The target is the putative pterin-4-alpha-carbinolamine dehydratase from Christiangramia forsetii.

Target sequence: MMNKLSEEEIQDKLKKFDGWTYAKKSIHTSFQFENFKEAFTVMTRIAFEAEAQQHHPNWGNVFNELEISLSTHDADGVTEKDFKLARAIEDIVESTN

Starting antibody Fv, with the heavy chain (HC) and light chain (LC) each numbered sequentially: VH: QVQLVQSGAEVKKPGASVKVSCKGSGYNIEFGDIHWVRQAPGQRLEWIGEIDIIDDDTKYNQKFKGRVTLTVDISASTAYMELSSLRSEDTAVYYCARYYRQTGIMIWGQGTLVTVSS VL: DVVMTQSPLSLPVTPGEPASISCRSSQSLLKSKGNYRLNWYLQKPGQSPQLLIYGASKRFSGVPDRFSGSGSGTDFTLKISRVEAEDVGVYYCMQSVETPFTFGQGTKVEIK

Predicted starting complex, target first:
């Protein structure tokens, strides 16, 4: 069972995540890639990591744009699981630049 | 690919208001972080403000002191900037731009000339 | 507000020769881990500003490799290795580390 984080705790953790923001019970970001192939490659790597963590993003893609929202449904908010996946996403994007 | 297409040139008298539109394509405007910048003749580029729908966050340059209002019509994928109590020094080209917080990339619309004269 | 200062403000160049433009900020533009919020733009006559360089040193998609950016902290440089006639216009640096976003004065590059 994951504990829902307070807004203060979320904002403190977000200090370490450039380009992420907290709103509507979720943390959010967007990425722009060179082209669709690159966006899809990154999404594929994220998908494998999300399955390994058993925690999955709410996301959308239009061409080279990738939008990601993370929350924990059972907690009705943001938990440590969301930040663990966010860290993995950032690592994946950084390593494929 | 992201494209921002702005409304056409406007001529206004001092004291009037102007509303410039910025229609976006190639991305979901709900994830948009839309900025507005202007360039008066012979002047620096000047940041006006930003509106971010996902954050429910709107920020304004204090230079404009409540004369500017930024809005978005999600169903039309269009951002708007309204500037009131126009003065001759508000004559400028007004740009909208999509900003990417992850990288600092900012992609601009074509600009809208607003001329304020008596 | 972060003050951005460009030099030179006017830069006449001969085609085929290198050009260099400096931008200095009143505070560090470091966002995180070597990531700077410093962009370079070219505004050709009658056009909107077009992104050349972001993150101080990263070329935007479709930008020719004769353009390069460098620098750190408060001092940044845009270089054009061999100026072409199509490179004329006004170059701006912009910071986006904090609002209001601020710009340099512009550097007008023109063929001599």
């Amino acid at each position: 069972m994951m504990n829902k984080l307070s807004e203060e705790e979320i904002q403190d953790k977000l200090k370490k995540f450039d380009g992420w923001t907290y709103a509507k019970k979720s943390i959010h970001t967007s990425f722009q890639f060179e082209n669709f192939k690159e966006a899809f490659t990154v999404m594929t790597r994220i998908a494998f990591e999300a399955e390994a963590q058993q925690h999955h993003p709410n996301w959308g893609n239009v061409f080279n744009e990738l939008e990601i929202s993370l929350s924990t449904h059972d907690a009705d908010g943001v938990t440590e699981k969301d930040f663990k996946l966010a860290r993995a996403i950032e690592d994946i994007v950084e390593s494929t630049n | 690919q992201v494209q921002l297409v702005q409304s056409g040139a406007e001529v206004k008298k001092p004291g009037a208001s102007v509303k410039v539109s910025c229609k976006g394509s190639g991305y979901n405007i709900e994830f948009g972080d839309i900025h507005w910048v202007r360039q008066a003749p012979g002047q620096r580029l000047e940041w006006i403000g930003e509106i971010d729908i996902i954050d429910d966050d709107t920020k304004y340059n204090q230079k404009f002191k409540g004369r500017v209002t930024l809005t978005v019509d999600i169903s039309a994928s269009t951002a708007y900037m309204e500037l009131s109590s126009l003065r001759s020094e508000d004559t400028a080209v007004y740009y909208c731009a999509r900003y990417y917080r992850q990288t600092g990339i900012m992609i601009w619309g074509q600009g809208t000339l607003v001329t304020v004269s008596s | 507000d972060v003050v951005m200062t460009q030099s030179p403000l006017s830069l006449p160049v001969t085609p085929g020769e290198p050009a260099s433009i400096s931008c200095r900020s009143s505070q560090s533009l470091l966002k995180s881990k070597g990531n700077y919020r410093l962009n370079w733009y070219l505004q050709k006559p009658g056009q909107s500003p077009q992104l050349l360089i972001y993150g101080a040193s990263k070329r935007f998609s479709g930008v020719p490799d004769r353009f390069s950016g460098s620098g750190s902290g408060t001092d940044f440089t845009l270089k054009i290795s061999r100026v072409e006639a199509e490179d004329v216009g006004v170059y701006y640096c912009m910071q986006s580390v904090e609002t209001p976003f601020t710009f340099g004065q512009g550097t007008k590059v023109e063929i001599k």

Every structure here is modelled, and every effect on binding is a computed judgment of that interface rather than a measurement.

## HC Ile53 to Trp

Changing HC Ile53 to Trp, in CDR-H2, ranks far lower than the starting design. The isoleucine only grazes the target's Lys24, and with tryptophan the antibody cannot be placed reliably. The bulky ring may disturb the loop, but the contacts do not show a cause.

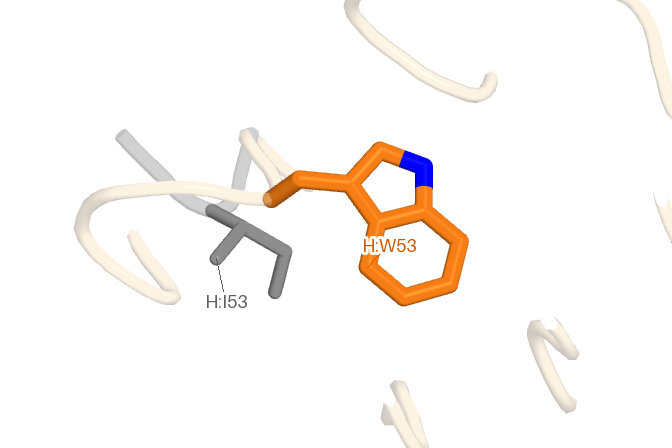
HC Ile53 to Trp is laid onto the earlier pose, with the old side chain gray and the new one orange; target residues, blue in close-ups, are too distant to appear. Dashes in these pictures mark polar contacts in a single prediction; the text goes by what most predictions agree on, which may be fewer bonds.

## LC Asn35 to Lys

LC Asn35 to Lys, in CDR-L1, ranks higher and becomes the best design so far. The asparagine has no consistent partner, while the lysine just reaches Glu94 on a target helix. Attraction between their opposite charges may explain the gain, even though LC Lys33 now sits near the target's similarly positive Arg87.

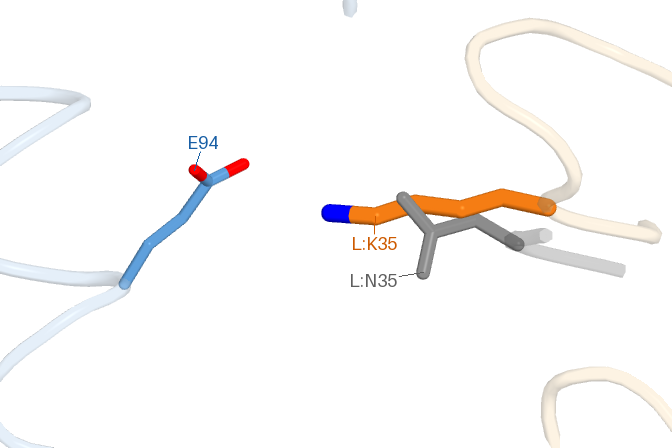
LC Asn35 to Lys is shown with the target's Glu94.

## HC Tyr100 to Arg

The calculation strongly disfavors HC Tyr100 to Arg, in CDR-H3. The tyrosine lies against the target's strand residues Gln32 and Glu65 and hydrogen bonds to both. Arginine looks like a natural partner for glutamate, yet this variant has no dependable pose. HC Arg98 already pairs with that glutamate, so another long, positive side chain may be hard to accommodate.

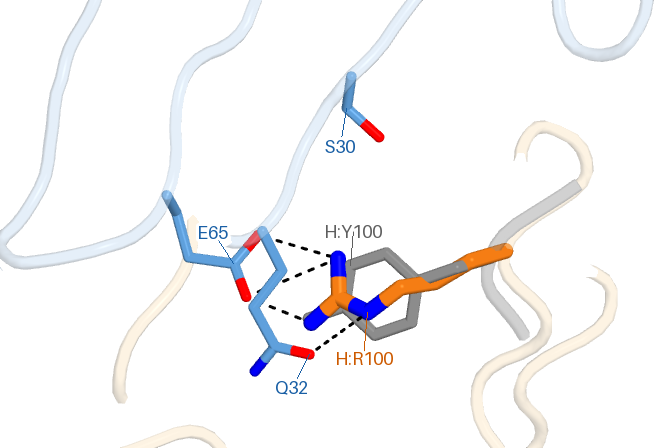
HC Tyr100 to Arg is shown with the target's Ser30, Gln32 and Glu65.

## HC Ile53 to Leu and Ile54 to Arg

Combining HC Ile53 to Leu with HC Ile54 to Arg, both in CDR-H2, ranks lower than the best design so far. Position 53 goes from brushing the target's Lys24 to making a backbone hydrogen bond with it. The arginine keeps the isoleucine's packing against target His28 and bonds to the backbone of target Thr29.

Elsewhere, HC Arg98 loses its hydrogen bond to the target's Ser30. The new bonds may come at the expense of the fit in CDR-H3, though neither mutation can be blamed alone.

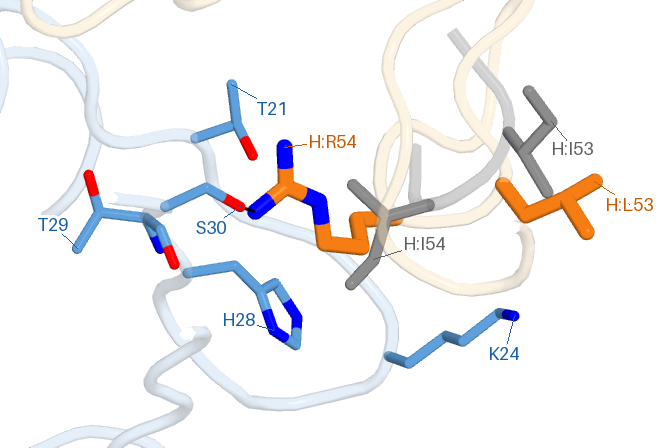
HC Ile53 to Leu and Ile54 to Arg appear with target residues including Lys24, His28 and Thr29.

## LC Phe60 to Tyr

LC Phe60 to Tyr, in CDR-L2, leaves the ranking about the same and is not kept. The phenylalanine makes no lasting contact, whereas the added hydroxyl hydrogen bonds to the target's Gln32. Such a bond may do little more than replace one made with water.

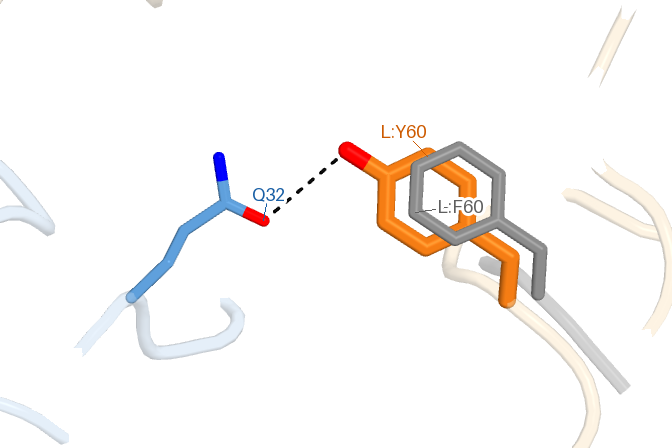
LC Phe60 to Tyr is shown beside the target's Gln32.

## HC Arg98 to Gly and Tyr100 to Leu

A variant carrying HC Arg98 to Gly and HC Tyr100 to Leu ranks far lower. In CDR-H3, the arginine normally hydrogen bonds to target Ser30 and forms a salt bridge with target Glu65, while the tyrosine engages that glutamate and target Gln32. Neither replacement offers a polar side chain, and no trustworthy pose emerges. Stripping both positions probably leaves this polar patch poorly matched, but their separate effects are unresolved.

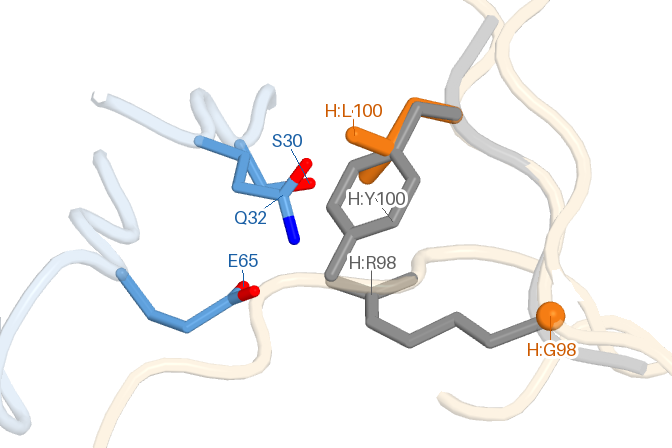
HC Arg98 to Gly and Tyr100 to Leu are laid onto the earlier pose, with the target's Ser30, Gln32 and Glu65.

## HC Asp55 to Ala and Ile105 to Lys

Together, HC Asp55 to Ala and HC Ile105 to Lys are strongly favored by the calculation, and both join the best design so far. In CDR-H2, alanine gives up the aspartate's hydrogen bond to target Thr21 and only skims that residue and target Ala23. In CDR-H3, lysine turns a glancing contact with target Gln32 into hydrogen bonds with its side chain and backbone.

Other contacts shift too. HC Glu30 gains a salt bridge with target Lys24, HC Phe31 settles against target His28, and HC Asp52 bonds to target Thr21, while LC Ser61 loses its bond to target Glu34. Both mutations make the antibody more positive, which may suit this acid-rich site, but the credit belongs to the pair.

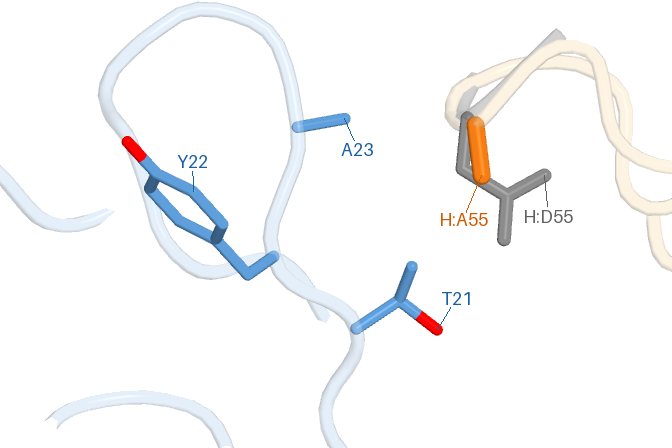
HC Asp55 to Ala is shown with the target's Thr21, Tyr22 and Ala23.

## HC Ile54 to Pro and LC Ser32 to Tyr

Pairing HC Ile54 to Pro with LC Ser32 to Tyr lowers the ranking. The isoleucine rests against the target's Thr21 and His28, but proline retains only the histidine. In CDR-L1, tyrosine presses against target Asp18, which serine hardly reaches.

New contacts include a salt bridge from LC Arg37 to that aspartate, but those just gained by HC Glu30, Phe31 and Asp52 disappear. A proline-stiffened CDR-H2 could be responsible, although the tyrosine cannot be ruled out.

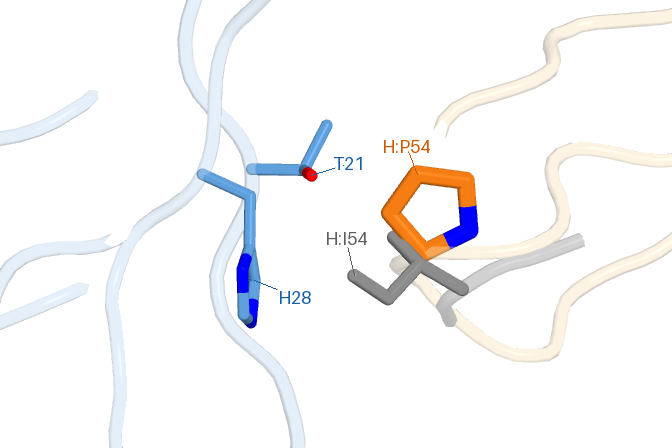
HC Ile54 to Pro is shown with the target's Thr21 and His28.

## HC Phe31 to Arg and Ile54 to Gln

With HC Phe31 to Arg in CDR-H1 and HC Ile54 to Gln in CDR-H2, the design ranks far lower. Arginine adds a salt bridge to target Glu67 but gives up the phenylalanine's packing against target His28. Glutamine touches and hydrogen bonds to that histidine, while losing the isoleucine's contact with target Thr21.

The HC Glu30 salt bridge also goes, along with hydrogen bonds from HC Asp52 and Arg98. This stretch of target strands seems to prefer nonpolar cover to flexible polar partners.

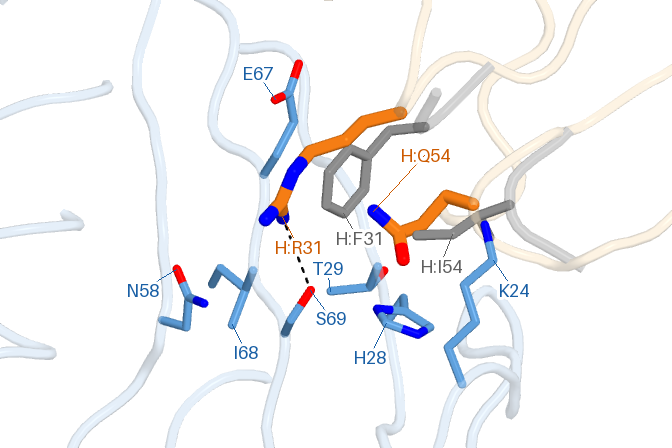
HC Phe31 to Arg and Ile54 to Gln appear with target residues including Lys24, His28 and Glu67.

## HC Asn28 to Lys

HC Asn28 to Lys, in CDR-H1, is disfavored by the calculation. The backbone hydrogen bond to target Glu67 survives, and lysine adds packing there. However, nearby HC Glu30 loses its salt bridge with target Lys24, which may outweigh the extra contact.

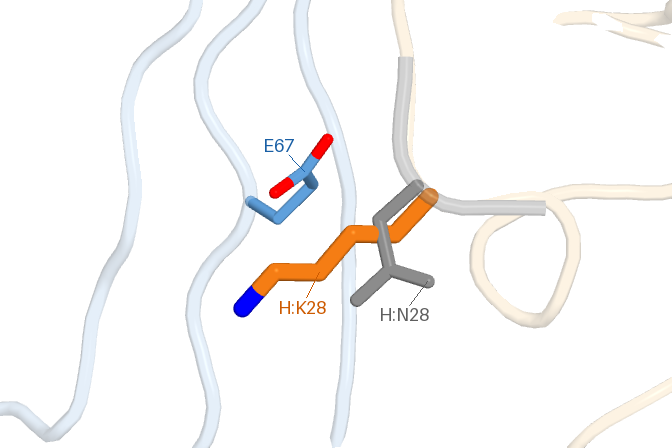
HC Asn28 to Lys is shown beside the target's Glu67.

## HC Tyr100 to Phe

Mutating HC Tyr100 to Phe gives a lower-ranked variant. The ring still lies against target Gln32, but its hydrogen bonds and its packing with target Glu65 are gone. HC Lys105 also loses its bond to the glutamine's backbone, and HC Asp52 its bond to target Thr21. A ring that fills this polar space without bonding to it may be a poor match.

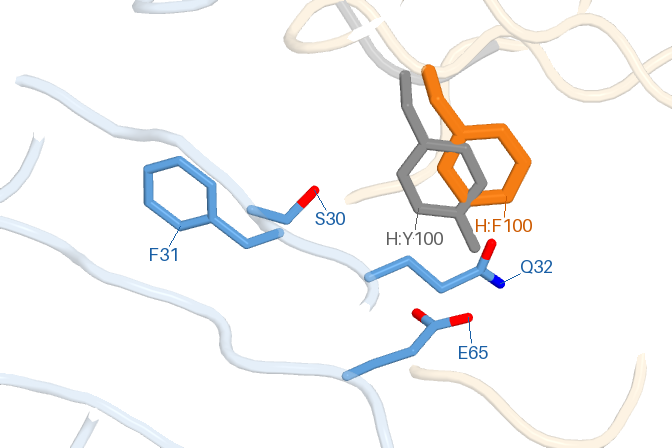
HC Tyr100 to Phe is shown with the target's Ser30, Phe31, Gln32 and Glu65.

## HC Tyr100 to Arg in a new background

HC Tyr100 to Arg, now alongside HC Ala55 and Lys105, again ranks far lower. This time there is a pose to read: arginine forms a salt bridge with target Glu65 and hydrogen bonds to target Ser30, abandoning the tyrosine's contacts with target Gln32. HC Val2, Phe31 and Asp52 lose contacts, and HC Phe31 shifts onto target Thr29 and Ser30. Accommodating the arginine appears to upset the surrounding fit.

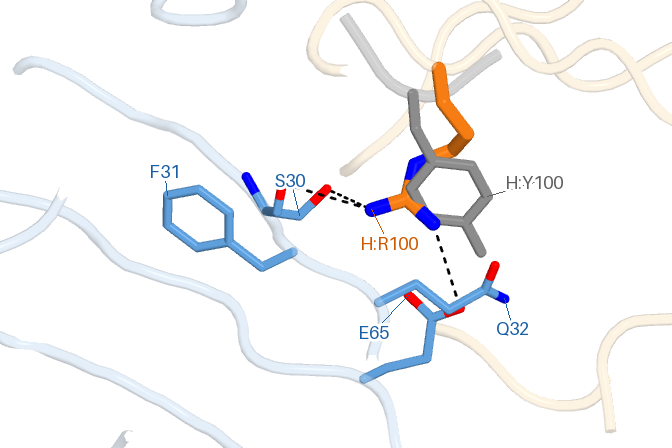
HC Tyr100 to Arg is shown with the target's Ser30, Phe31, Gln32 and Glu65.

## HC Asp52 to Leu

The calculation favors HC Asp52 to Leu, in CDR-H2, making this the best design so far. Leucine trades a hydrogen bond to target Thr21 for packing against it, and LC Arg37 gains a salt bridge with target Asp18. Threonine has a methyl group as well as a hydroxyl, so it can accept a nonpolar neighbor. Leucine may also spare the cost of pulling a charged group out of water.

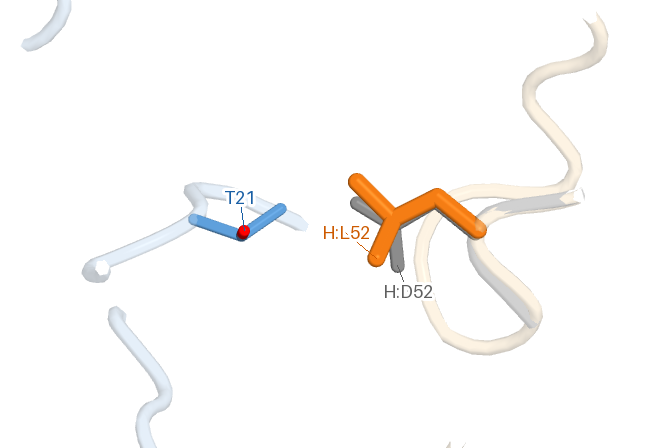
HC Asp52 to Leu is shown beside the target's Thr21.

## LC Phe60 to Tyr in a new background

On the updated design, LC Phe60 to Tyr again ranks about level and is left behind. Either ring only brushes the target's Gln32, and this time the hydroxyl makes no hydrogen bond to it. The position seems too peripheral for the difference to matter.

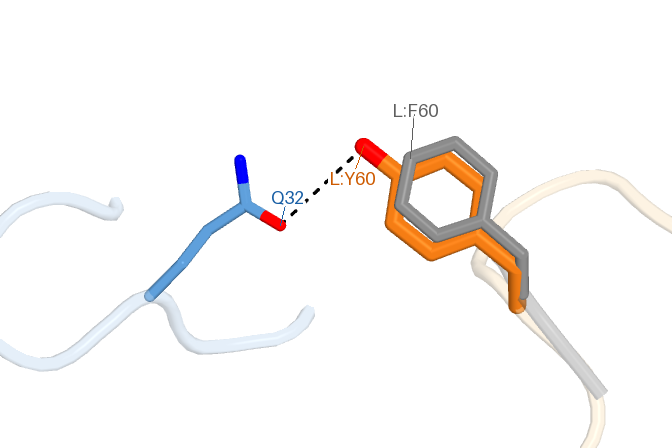
LC Phe60 to Tyr appears with the target's Gln32.

## LC Ser61 to Gln

LC Ser61 to Gln, in CDR-L2, is neither favored nor disfavored, so serine stays. Its hydrogen bond to Glu34, in a target loop, gives way to packing by the longer glutamine. The two interactions appear to be of similar value.

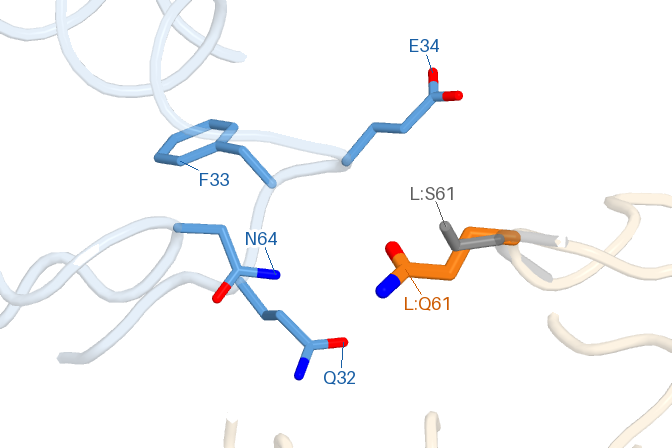
LC Ser61 to Gln is shown with the target's Gln32, Phe33, Glu34 and Asn64.

## HC Tyr100 to Gly

HC Tyr100 to Gly ranks about the same as the best design so far and is not carried forward. Of the tyrosine's contacts, only a faint touch on target Gln32 remains. However, HC Arg98 now packs against that glutamine and HC Thr103 hydrogen bonds to it. HC Asn28 also gains packing with target Glu67, while HC Ile54 loses target Thr21.

Glycine may leave room for neighbors to compensate in a way that phenylalanine and arginine do not. Those variants lacked HC Leu52, however, so the background could also matter.

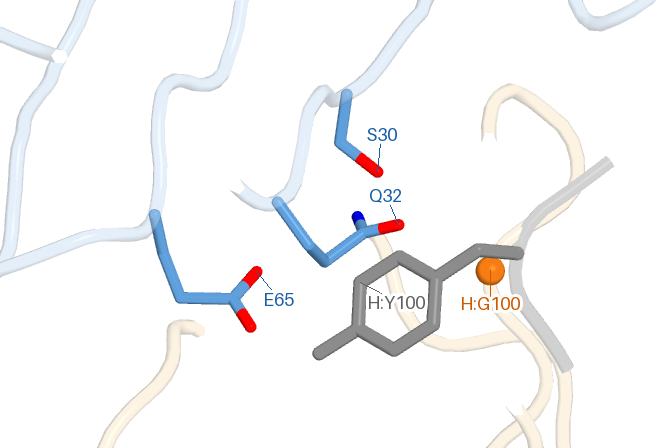
HC Tyr100 to Gly is shown with the target's Ser30, Gln32 and Glu65.

## HC Lys105 to Leu

Changing HC Lys105 to Leu has little effect on the ranking, and lysine is retained. Leucine packs against target Gln32 instead of hydrogen bonding to it. HC Phe31 picks up target Thr29 and Ser30, while HC Val2 loses target Glu65. In this background, neither the lysine's charge nor its hydrogen bonds seem essential.

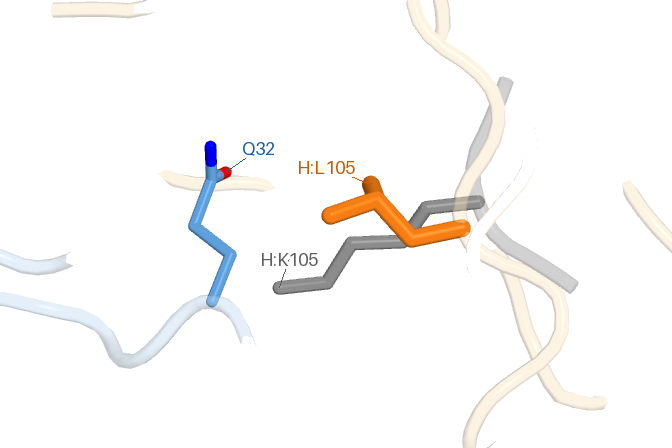
HC Lys105 to Leu is shown beside the target's Gln32.

## What the predictions favor

The best design overall combines LC Asn35 to Lys with HC Asp52 to Leu, Asp55 to Ala and Ile105 to Lys. It ranks far higher than the start and has a confidently predicted interface.

Final sequence: VH: QVQLVQSGAEVKKPGASVKVSCKGSGYNIEFGDIHWVRQAPGQRLEWIGEILIIADDTKYNQKFKGRVTLTVDISASTAYMELSSLRSEDTAVYYCARYYRQTGKMIWGQGTLVTVSS VL: DVVMTQSPLSLPVTPGEPASISCRSSQSLLKSKGKYRLNWYLQKPGQSPQLLIYGASKRFSGVPDRFSGSGSGTDFTLKISRVEAEDVGVYYCMQSVETPFTFGQGTKVEIK

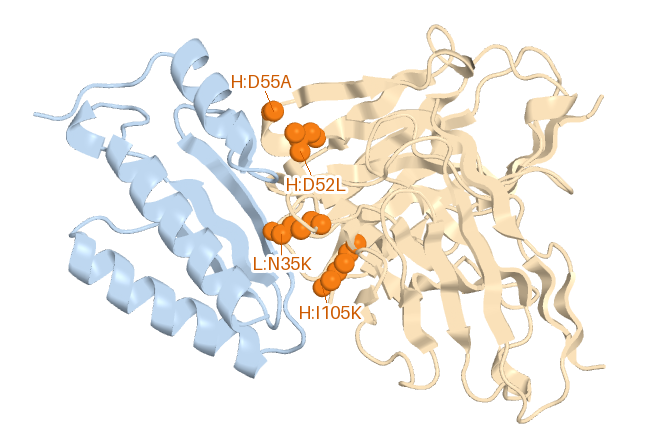
The final complex shows the target in pale blue and the antibody in pale orange, with side chains that differ from the start as orange spheres.

The predictions favor nonpolar side chains over the target's Thr21 and His28, supplied by HC Phe31, Leu52 and Ile54. They prefer leucine to aspartate at HC position 52, and favor a small, neutral HC Ala55 as part of a pair with HC Lys105.

CDR-H3 supplies much of the polar interface. HC Arg98 engages target Ser30 and Glu65, HC Tyr100 bonds to target Gln32 and Glu65, and the unvaried HC Arg101 and Gln102 reach target Thr21, Thr29 and Glu90. Around them, opposite charges line up: HC Glu30 with target Lys24, LC Arg37 with target Asp18 and, loosely, LC Lys35 with target Glu94.

The calculation tolerates glycine at HC position 100, leucine at HC position 105, and the mutations tried in CDR-L2. It argues against arginine or phenylalanine at HC position 100, tryptophan at HC position 53 and lysine at HC position 28. It also disfavors every paired mutation that replaces HC Phe31, Ile54 or Arg98, so a new hydrogen bond or salt bridge is best avoided when it costs the surrounding fit.